# Antibody Fv variants against a Bacteroidota RNA-binding protein

The binder covered a largely hydrophobic patch of strands and an adjoining acidic loop on its target, an RNA-binding protein from Bacteroidota. All structures and binding outcomes here were computed predictions, not measurements.

Target sequence: MEFSLQGKPHIELNKLLKLLSIAESGGAANQMISDGHILRNSKIETRKRCKLIIGDVIAIQDQDVTILITT

Starting Fv: VH: QVQLVQSGAEVKKPGASVKVSCKASGYNFLLHFMHWVRQAPGQGLEWMGRINLFGGITKYAPRLQDRVTMTRDTSTSTVYMELSSLRSEDTAVYYCARGTDEGLNKELLKDYWGQGTTVTVSS VL: DVVMTQSPLSLPVTLGQPASISCKSSQSLDPSNPSTGLNWFQQRPGQSPRRLIYKISNRFSGVPDRFSGSGSGTDFTLKISRVEAEDVGVYYCMQKLGRLRTFGQGTRLEIK

In silico complex, binder last:
């Protein structure tokens, strides 16, 4: 799927997961990230507030989800 | 107009390998996962594994992980499944499948399956 | 490895009557875990499989409301309230556990 920043410079990883209902809460999003379930650009990302910019690709491996950050 | 078009039927001898292709069109190839599922004649479905198409990262069914390899070619939007050391029990229809994860927009939940590829292993 | 056991394996049903298919997992499912799920698939004769139910009880898009799923723990059920001729086929449960998927052996539904 694609996620538009709608003119914003970035979105934080944990906020993205909550906004898309991939995680039920901010706490659940943070746990998914710290547990290594999230790939950013094909590498494990553990920074909960990682700033995602245009061109970043996020994979939620256990849910078969891939997100491209777009304009 | 999502399409998954698989390569044609194959006949193989025991001990050989087979490589089945699945060409995708009508969507952003890299933003999905591809699964492989097989079905022996008169038998049920067996999940073989999946591949993350952006990074090429795989997960295989434990029963098959020593014989199966899944790859993709991003330039042709094609996924490959290779099964080695073939046995007669590997005779099956092999499907590629793209599913939508249920954690996303529920109104757009849609699965797509290739037409299947028959692989026959016989001496 | 997770084992999914379906019963019955063959289910003859009269048109318009209900049908019920059971699926038992060797491993308990935690419904609060977004990386797990219990799905139901239908395979009509000569066709590729299609998903009917996800996360135990949620119908996939375009699935008629006569299909319903229920269950918890290790025991799950697919029900068809009134069987129609188009419902002939094989039904599979599938457990999603993280990156792994495991199908049951299938239940063949026939009109008698």
């Amino acid at each position: 799927m694609e996620f538009s920043l709608q003119g914003k410079p970035h979105i934080e990883l944990n906020k993205l997961l909550k906004l898309l209902s991939i995680a039920e809460s901010g706490g659940a999003a943070n746990q998914m990230i710290s547990d290594g379930h999230i790939l950013r650009n094909s590498k494990i990302e553990t920074r909960k507030r990682c700033k995602l910019i245009i061109g970043d690709v996020i994979a939620i491996q256990d849910q078969d989800v891939t997100i491209l950050i777009t304009t | 107009q999502v399409q998954l078009v698989q390569s044609g039927a194959e006949v193989k001898k025991p001990g050989a390998s087979v490589k089945v292709s699945c060409k995708a069109s009508g969507y952003n190839f890299l933003l999905h996962f591809m699964h492989w599922v097989r079905q022996a004649p008169g038998q049920g479905l067996e999940w073989m594994g999946r591949i993350n198409l952006f990074g090429g990262i795989t997960k295989y069914a434990p029963r098959l992980q020593d014989r199966v390899t899944m790859t993709r070619d991003t330039s042709t939007s094609t996924v490959y499944m290779e099964l080695s050391s073939l046995r007669s029990e590997d005779t099956a229809v092999y499907y590629c499948a793209r599913g939508t994860d249920e954690g996303l927009n529920k109104e757009l939940l849609k699965d797509y399956w290739g037409q299947g590829t028959t692989v026959t292993v016989s001496s | 490895d997770v084992v999914m056991t379906q019963s019955p394996l063959s289910l003859p049903v009269t048109l318009g009557q209900p049908a019920s298919i059971s699926c038992k997992s060797s491993q308990s499912l935690d419904p609060s875990n977004p990386s797990t799920g219990l799905n139901w698939f239908q395979q009509r004769p000569g066709q590729s499989p299609r998903r009917l139910i996800y996360k135990i009880s949620n119908r996939f898009s375009g699935v008629p409301d006569r299909f319903s799923g229920s269950g918890s723990g290790t025991d799950f059920t697919l029900k068809i309230s009134r069987v129609e001729a188009e419902d002939v086929g094989v039904y599979y449960c599938m457990q999603k556990l993280g990156r792994l998927r495991t199908f049951g052996q299938g239940t063949r539904l026939e009109i008698k």

Numbering is sequential along each chain and follows no antibody scheme. Binder residues are labelled heavy or light, and all others belong to the target.

In the starting model, heavy Leu31, Phe33 and Phe54 lay against the target's strands, while heavy Leu104 rested on target Met1, Ile22 and Val65. At the acidic loop, heavy Arg50 and light Arg101 formed salt bridges with target Asp64, as did light Arg99 with target Asp62. Each step mutated the current lead, initially this design.

Step 1. The heavy chain received proline in place of Leu53, serine in place of Gly55 and valine in place of Asp101. The leucine had no stable contact, the glycine grazed target Ser42, and the aspartate lay against target Gln63 and Val65. For this variant, the modelled interface bound far better, and it became the current lead. Heavy Val101 kept the Val65 contact, while heavy Phe33 and Asn52 gained contacts with target Gln61. Valine plausibly suited a hydrophobic neighbour better than a carboxylate did, although the other mutations may have helped by shaping CDR-H2.

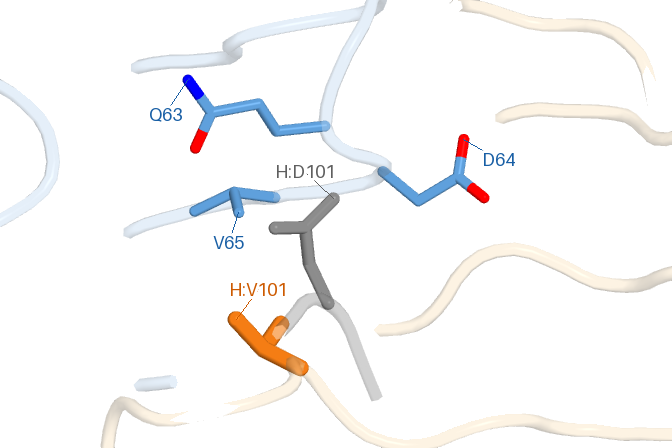
Valine in place of heavy Asp101 near target Gln63, Asp64 and Val65, with the old side chain gray, the new one orange and target residues blue. Each close-up shows one of several predicted models, with close polar atoms joined by dashes; some don't hold up in repeat predictions, and the text doesn't count them.

Step 2. Lysine went in place of heavy Ser55, and isoleucine in place of both light Pro34 and light Lys96. The serine had skimmed target Ser42 and Gln61, the proline rested on Gln63, and the old lysine brushed Asp62 and Gln63. Relative to the current lead, predicted binding deteriorated sharply. The Fv docked differently, with light Ile34 on target Met1, Ile22 and Val65. The new hydrophobic side chain may have competed for the patch that CDR-H3 had occupied.

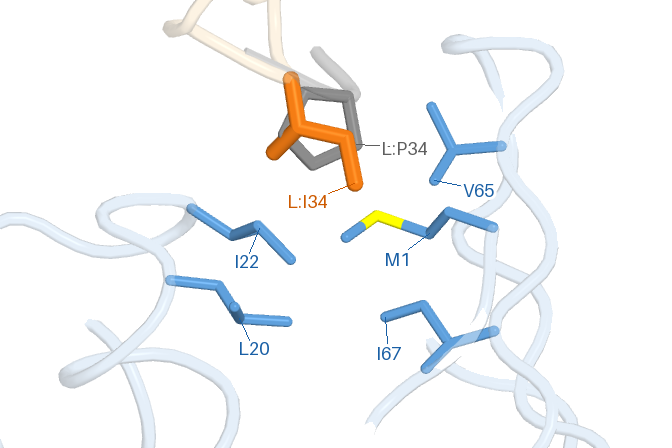
Isoleucine in place of light Pro34 near target Met1, Ile22 and Val65, with the old binder overlaid on the new pose.

Step 3. The heavy chain took alanine in place of Phe33, which had covered target Gln61, Asp64 and Val65, and phenylalanine in place of Val101, which had touched target Val65. This variant was expected to bind much less tightly than the current lead. Heavy Phe101 reached target Ile22, but the pose shifted and hydrogen bonds to target Gln61 disappeared. A ring added in CDR-H3 apparently could not replace the one removed from CDR-H1.

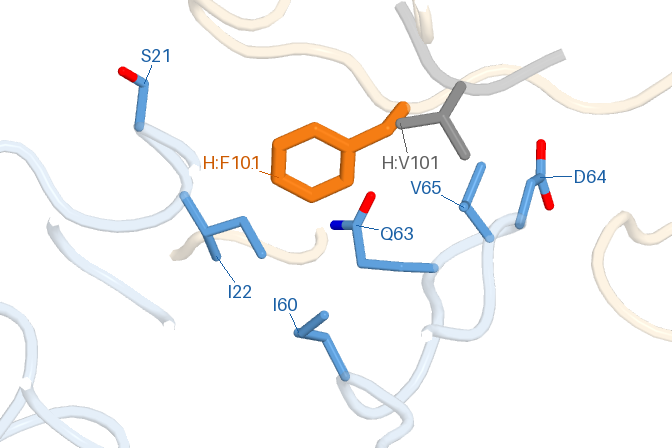
Phenylalanine in place of heavy Val101, with target Ile22, Gln63 and Val65.

Step 4. The mutations were proline in place of heavy Asn52, glycine in place of heavy Ser55 and asparagine in place of light Ser35. The old residues had, respectively, hydrogen-bonded to target Gln61, grazed Ser42 and Gln61, and leaned on Asp62. Compared with the current lead, the set was predicted to reduce affinity greatly. No reliable pose emerged. Proline cannot supply asparagine's side-chain hydrogen bond, which may have contributed.

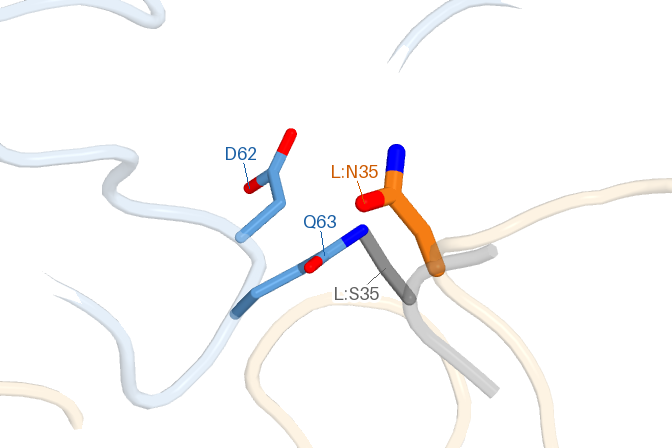
Asparagine in place of light Ser35, with target Asp62 and Gln63.

Step 5. Isoleucine went in place of heavy Phe54, which had lain on target Asn41 and Val57, and tyrosine in place of light Pro34, which had met target Gln63. Against the current lead, the pair likely lost on binding by a wide margin. In a shifted pose, heavy Ile54 moved to target Thr66 and light Tyr34 to target Met32 and His37. Either losing the flat ring or enlarging CDR-L1 could have displaced the Fv.

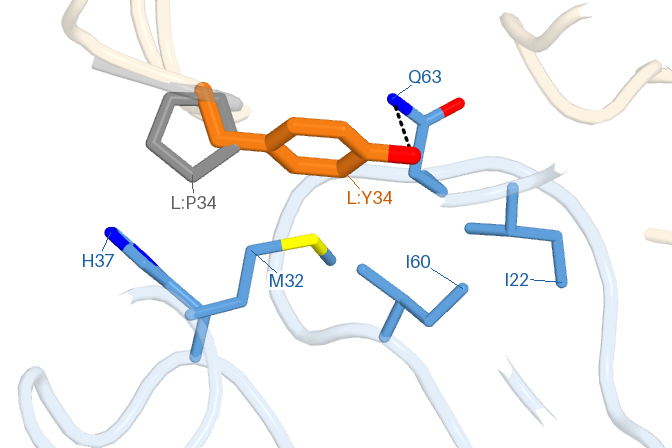
Tyrosine in place of light Pro34 near target Met32 and His37, with the old binder overlaid on the new pose.

Step 6. This step put methionine in place of heavy Phe33, isoleucine in place of heavy Leu104 and proline in place of light Ser35. The phenylalanine had covered target Gln61, Asp64 and Val65; the leucine Met1, Leu20, Ile22 and Val65; and the serine Asp62. The modelled interface bound far worse. The Fv shifted, heavy Met33 held only target Asp64, and heavy Asn52 lost its bond to target Gln61. Flexible methionine probably filled the ring's space poorly.

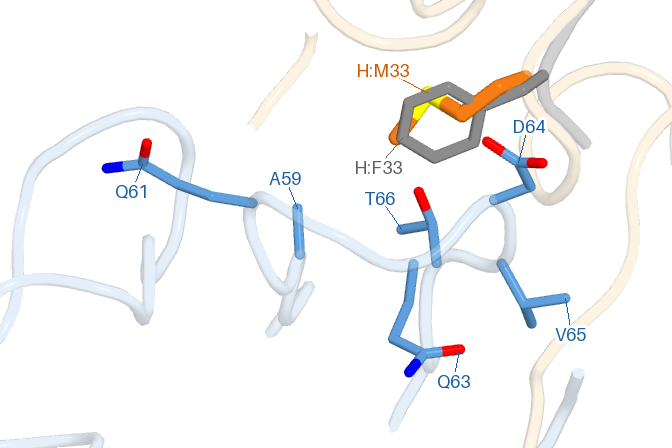
Methionine in place of heavy Phe33, with target Gln61, Asp64 and Val65.

Step 7. Methionine in place of heavy Phe33, the ring over target Gln61, Asp64 and Val65, now came with lysine in place of light Ser32 and isoleucine in place of light Ser35. Only the latter serine had a steady partner, target Asp62. Relative to the current lead, computed binding fell steeply. Heavy Met33 again held only target Asp64 in a shifted pose. The recurrence pointed to the shared methionine, though it was never tested alone.

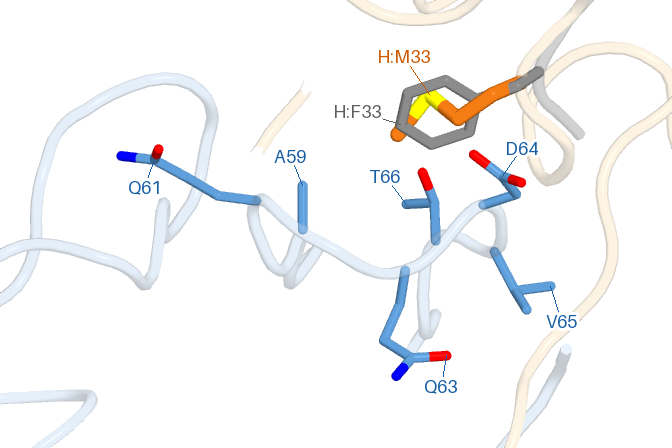
Methionine in place of heavy Phe33, with target Ala59, Gln61 and Gln63 through Thr66.

Step 8. Glutamate went in place of heavy Phe54, valine in place of heavy Leu104 and leucine in place of light Pro34. The originals had touched, respectively, target Asn41 and Val57, the patch around Ile22, and Gln63. The variant was expected to bind far less tightly than the current lead. Heavy Glu54 kept only target Val57, and heavy Val104 lost target Ile22 and Val65. A charge against a nonpolar surface and a shorter reach were both plausible costs.

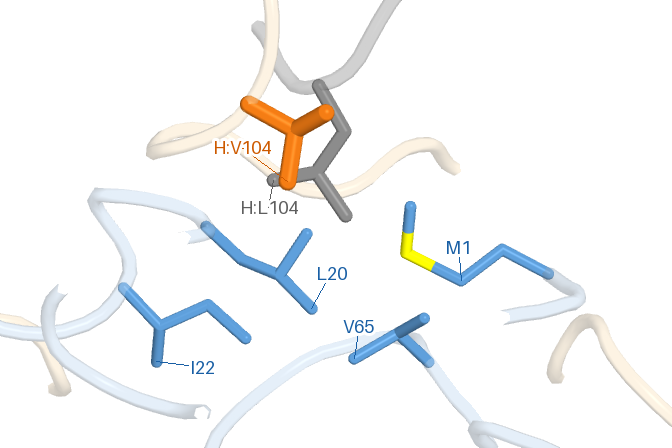
Valine in place of heavy Leu104, with target Met1, Leu20, Ile22 and Val65.

Step 9. The heavy chain received tyrosine in place of Phe33, which had contacted target Gln61, Asp64 and Val65, and alanine in place of Ser55, which had skimmed target Ser42 and Gln61. Compared with the current lead, the pair was predicted to reduce affinity severely. Heavy Ala55 settled on target Ser42, but neither heavy Tyr33 nor heavy Asn52 held target Gln61. The added hydroxyl may have disturbed a close fit there.

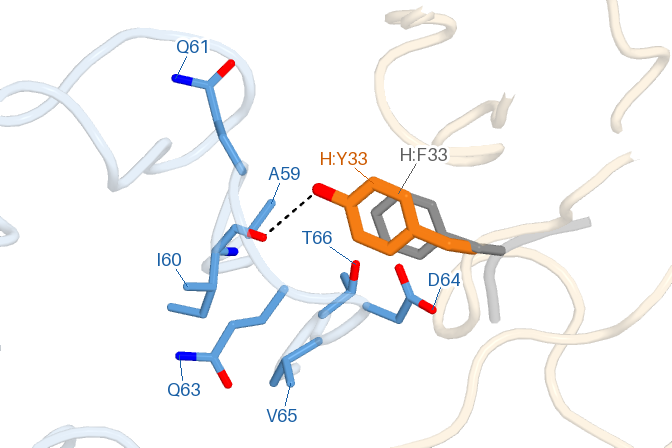
Tyrosine in place of heavy Phe33, with target Gln61, Asp64 and Val65.

Step 10. The mutations were phenylalanine in place of heavy Ile57, aspartate in place of heavy Leu104 and glycine in place of light Arg101. The isoleucine had brushed target Leu39 and Gln61, the leucine covered the Ile22 patch, and the arginine paired with Asp64. Against the current lead, the set likely lost heavily on binding. The Fv could not be placed with confidence. Bringing a charge to a hydrophobic patch while deleting a salt bridge was a plausible cause.

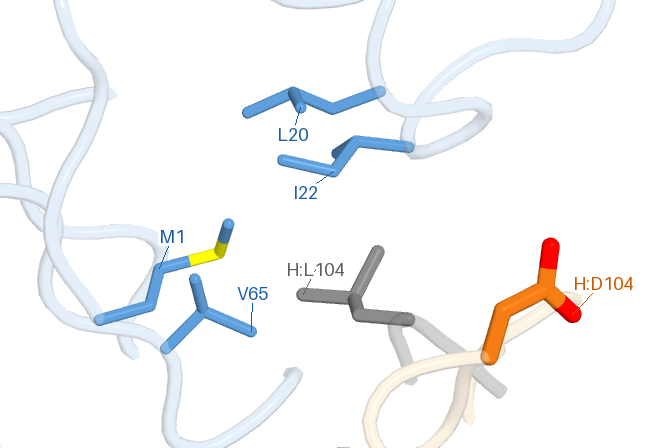
Aspartate in place of heavy Leu104 near target Met1, Leu20, Ile22 and Val65, with the variant overlaid on the earlier pose.

Step 11. Isoleucine went in place of heavy Leu104, tyrosine in place of heavy Leu109 and lysine in place of light Gly98. The first leucine had covered the target's Ile22 patch, the second had no stable contact, and the glycine grazed target Asp62. The modelled interface bound better, and all three mutations entered the current lead. Light Lys98 lay against target Asp62, while heavy Ile104 and Tyr109 only brushed target Leu20 and Met1, respectively. The new contacts may have offset the looser packing, but no mutation could be credited alone.

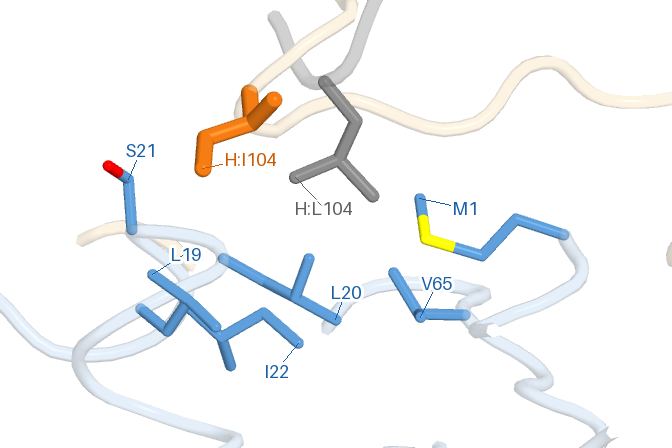
Isoleucine in place of heavy Leu104, with target Met1, Leu20, Ile22 and Val65.

Step 12. Proline went in place of heavy Ile104, which had skimmed target Leu20, and aspartate in place of light Leu97, which had no regular partner. Relative to the current lead, predicted binding deteriorated greatly. Heavy Pro104 met target Ser21 in a shifted pose, and heavy Phe33 lost target Gln61 and Val65. Proline may have bent CDR-H3, and an extra negative charge may have suited the acidic site poorly.

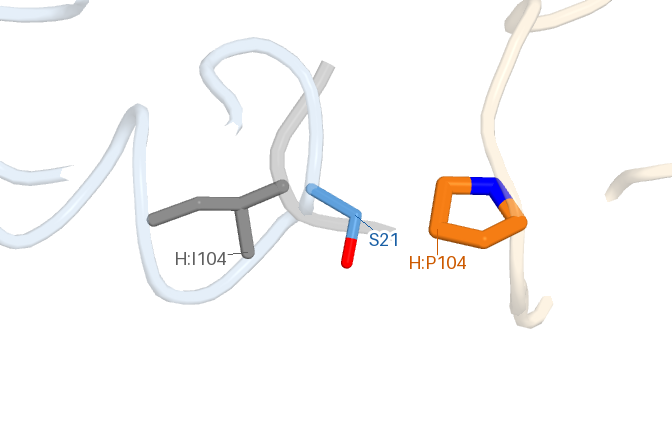
Proline in place of heavy Ile104 near target Ser21, with the old binder overlaid on the new pose.

Step 13. The heavy chain took arginine in place of Asn28, which had grazed target Glu2 and Leu68, and methionine in place of Phe54, which had rested on target Asn41 and Val57. The variant was expected to bind much less tightly than the current lead. Heavy Arg28 formed a salt bridge with target Glu2, while heavy Met54 traded target Asn41 for Thr66. The peripheral ion pair apparently did not make up for the missing ring.

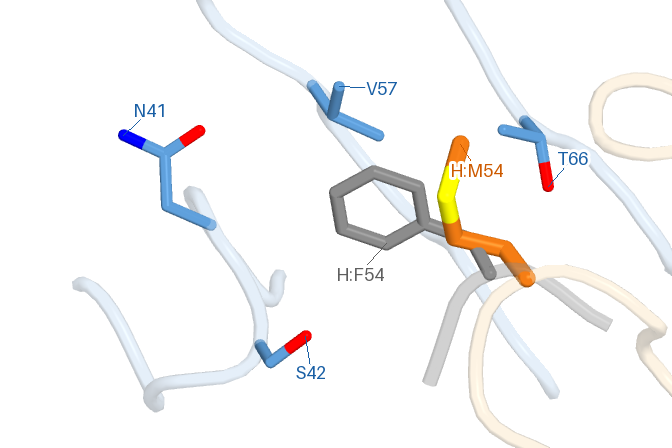
Methionine in place of heavy Phe54, with target Asn41, Ser42, Val57 and Thr66.

Step 14. The light chain received aspartate in place of Phe60, proline in place of Lys98 and threonine in place of Arg99. The phenylalanine had no lasting contact, the lysine touched target Asp62, and the arginine paired with Asp62 while leaning on Gln61. Compared with the current lead, the set was predicted to reduce affinity sharply. Light Thr99 merely grazed target Asp62, and heavy Phe33 and Asn52 lost target Gln61. Removing positive charge beside the acidic loop probably contributed.

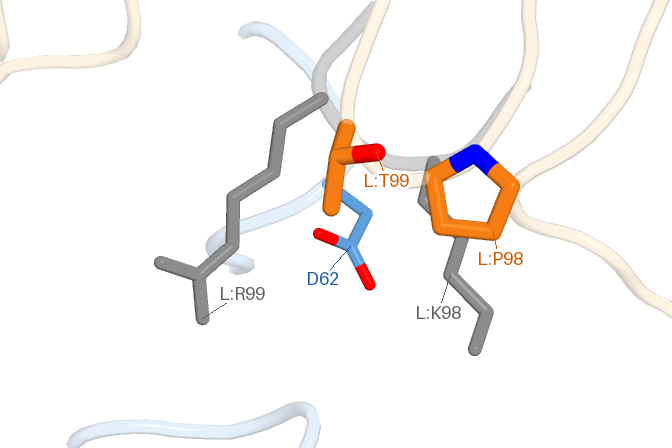
Threonine in place of light Arg99 and proline in place of light Lys98 near target Asp62, with the old binder overlaid on the new pose.

Step 15. Proline went in place of heavy Ser55, glycine in place of light Lys98 and serine in place of light Arg99. The old serine had brushed target Ser42 and Gln61, and both basic residues had engaged Asp62. Against the current lead, the set likely lost on binding. Heavy Pro55 rested on target Ser42, and light Ser99 hydrogen-bonded to target Asp62 and the Gln61 backbone. Those bonds may have partly replaced the salt bridge.

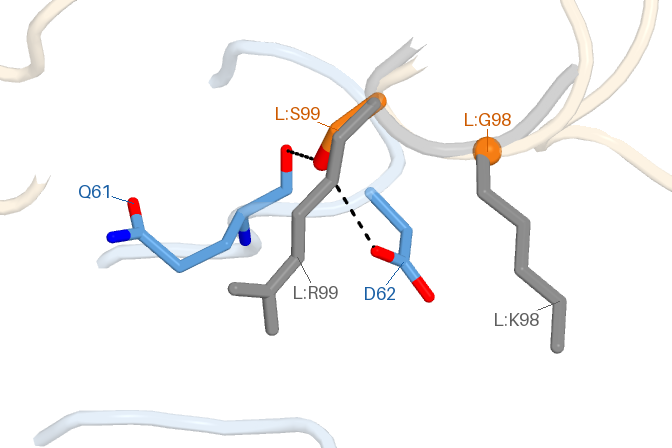
Serine in place of light Arg99 and glycine in place of light Lys98, with target Gln61 and Asp62.

Step 16. The mutations were glycine in place of heavy Phe54, arginine in place of heavy Ser55 and threonine in place of light Arg99. The ring had covered target Asn41 and Val57, the serine skimmed Ser42 and Gln61, and the old arginine held Gln61 and Asp62. The modelled interface bound far worse. In a different pose, heavy Arg55 reached target Ser34 and Asp35, while the glycine and threonine had no stable partners. Losing two anchors probably released the original orientation.

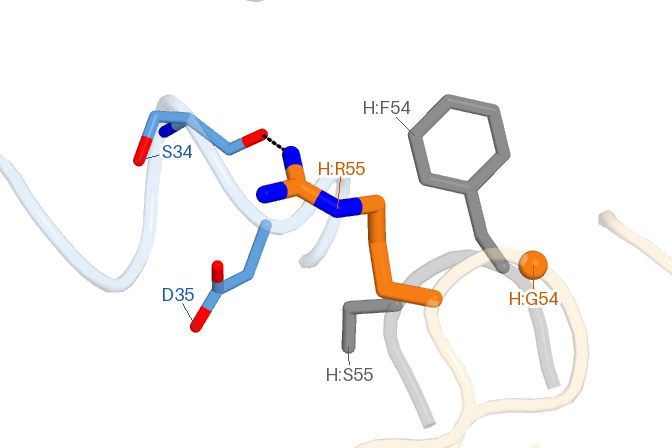
Arginine in place of heavy Ser55 and glycine in place of heavy Phe54, with target Ser34 and Asp35 and the old binder overlaid on the new pose.

Step 17. Lysine went in place of heavy Arg50, which had bonded to target Asp64 and the Gln61 backbone, and glycine in place of light Lys98, which had touched target Asp62. Relative to the current lead, predicted binding improved, and both mutations were kept. Heavy Lys50 preserved the salt bridge and hydrogen bond, while light Gly98 only grazed target Asp62. These contacts did not explain the gain.

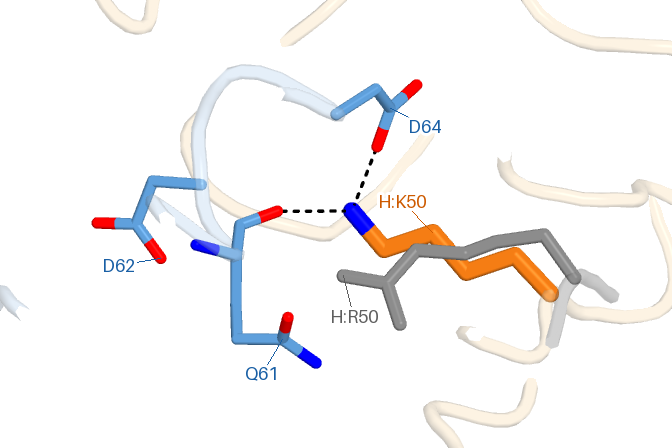
Lysine in place of heavy Arg50, with target Gln61, Asp62 and Asp64.

The step 17 variant was the best overall, with a confidently modelled interface and far better predicted binding than the start. It carried heavy Lys50, Pro53, Ser55, Val101, Ile104 and Tyr109, and its light chain had returned to the starting sequence.

Final Fv: VH: QVQLVQSGAEVKKPGASVKVSCKASGYNFLLHFMHWVRQAPGQGLEWMGKINPFSGITKYAPRLQDRVTMTRDTSTSTVYMELSSLRSEDTAVYYCARGTVEGINKELYKDYWGQGTTVTVSS VL: DVVMTQSPLSLPVTLGQPASISCKSSQSLDPSNPSTGLNWFQQRPGQSPRRLIYKISNRFSGVPDRFSGSGSGTDFTLKISRVEAEDVGVYYCMQKLGRLRTFGQGTRLEIK

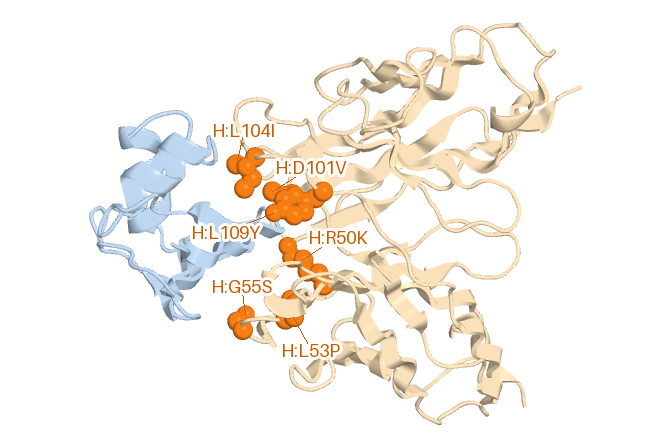
The final complex, with the target pale blue, the binder pale orange and side chains that differ from the start as orange spheres.

On this target, the predictions favored positive and polar partners for the acidic loop. Heavy Lys50, heavy His35 and light Arg101 held target Asp64, light Arg99 paired with target Asp62, and heavy Asn52 hydrogen-bonded to target Gln61. Over the strands they favored phenylalanine at heavy 33 and 54. Every variant replacing either ring fared far worse, although each carried other mutations too. Aliphatic side chains suited the hydrophobic patch, where the final model placed heavy Val101 on target Val65 and heavy Ile104 on target Met1, Ile22 and Val65.

The predictions disfavored combinations that put acidic residues on hydrophobic surfaces, removed the CDR-L3 arginines, or placed bulkier residues at light 34 or 35. New contacts at the rim did not rescue predicted binding when the pose moved or the hold on target Gln61 was lost.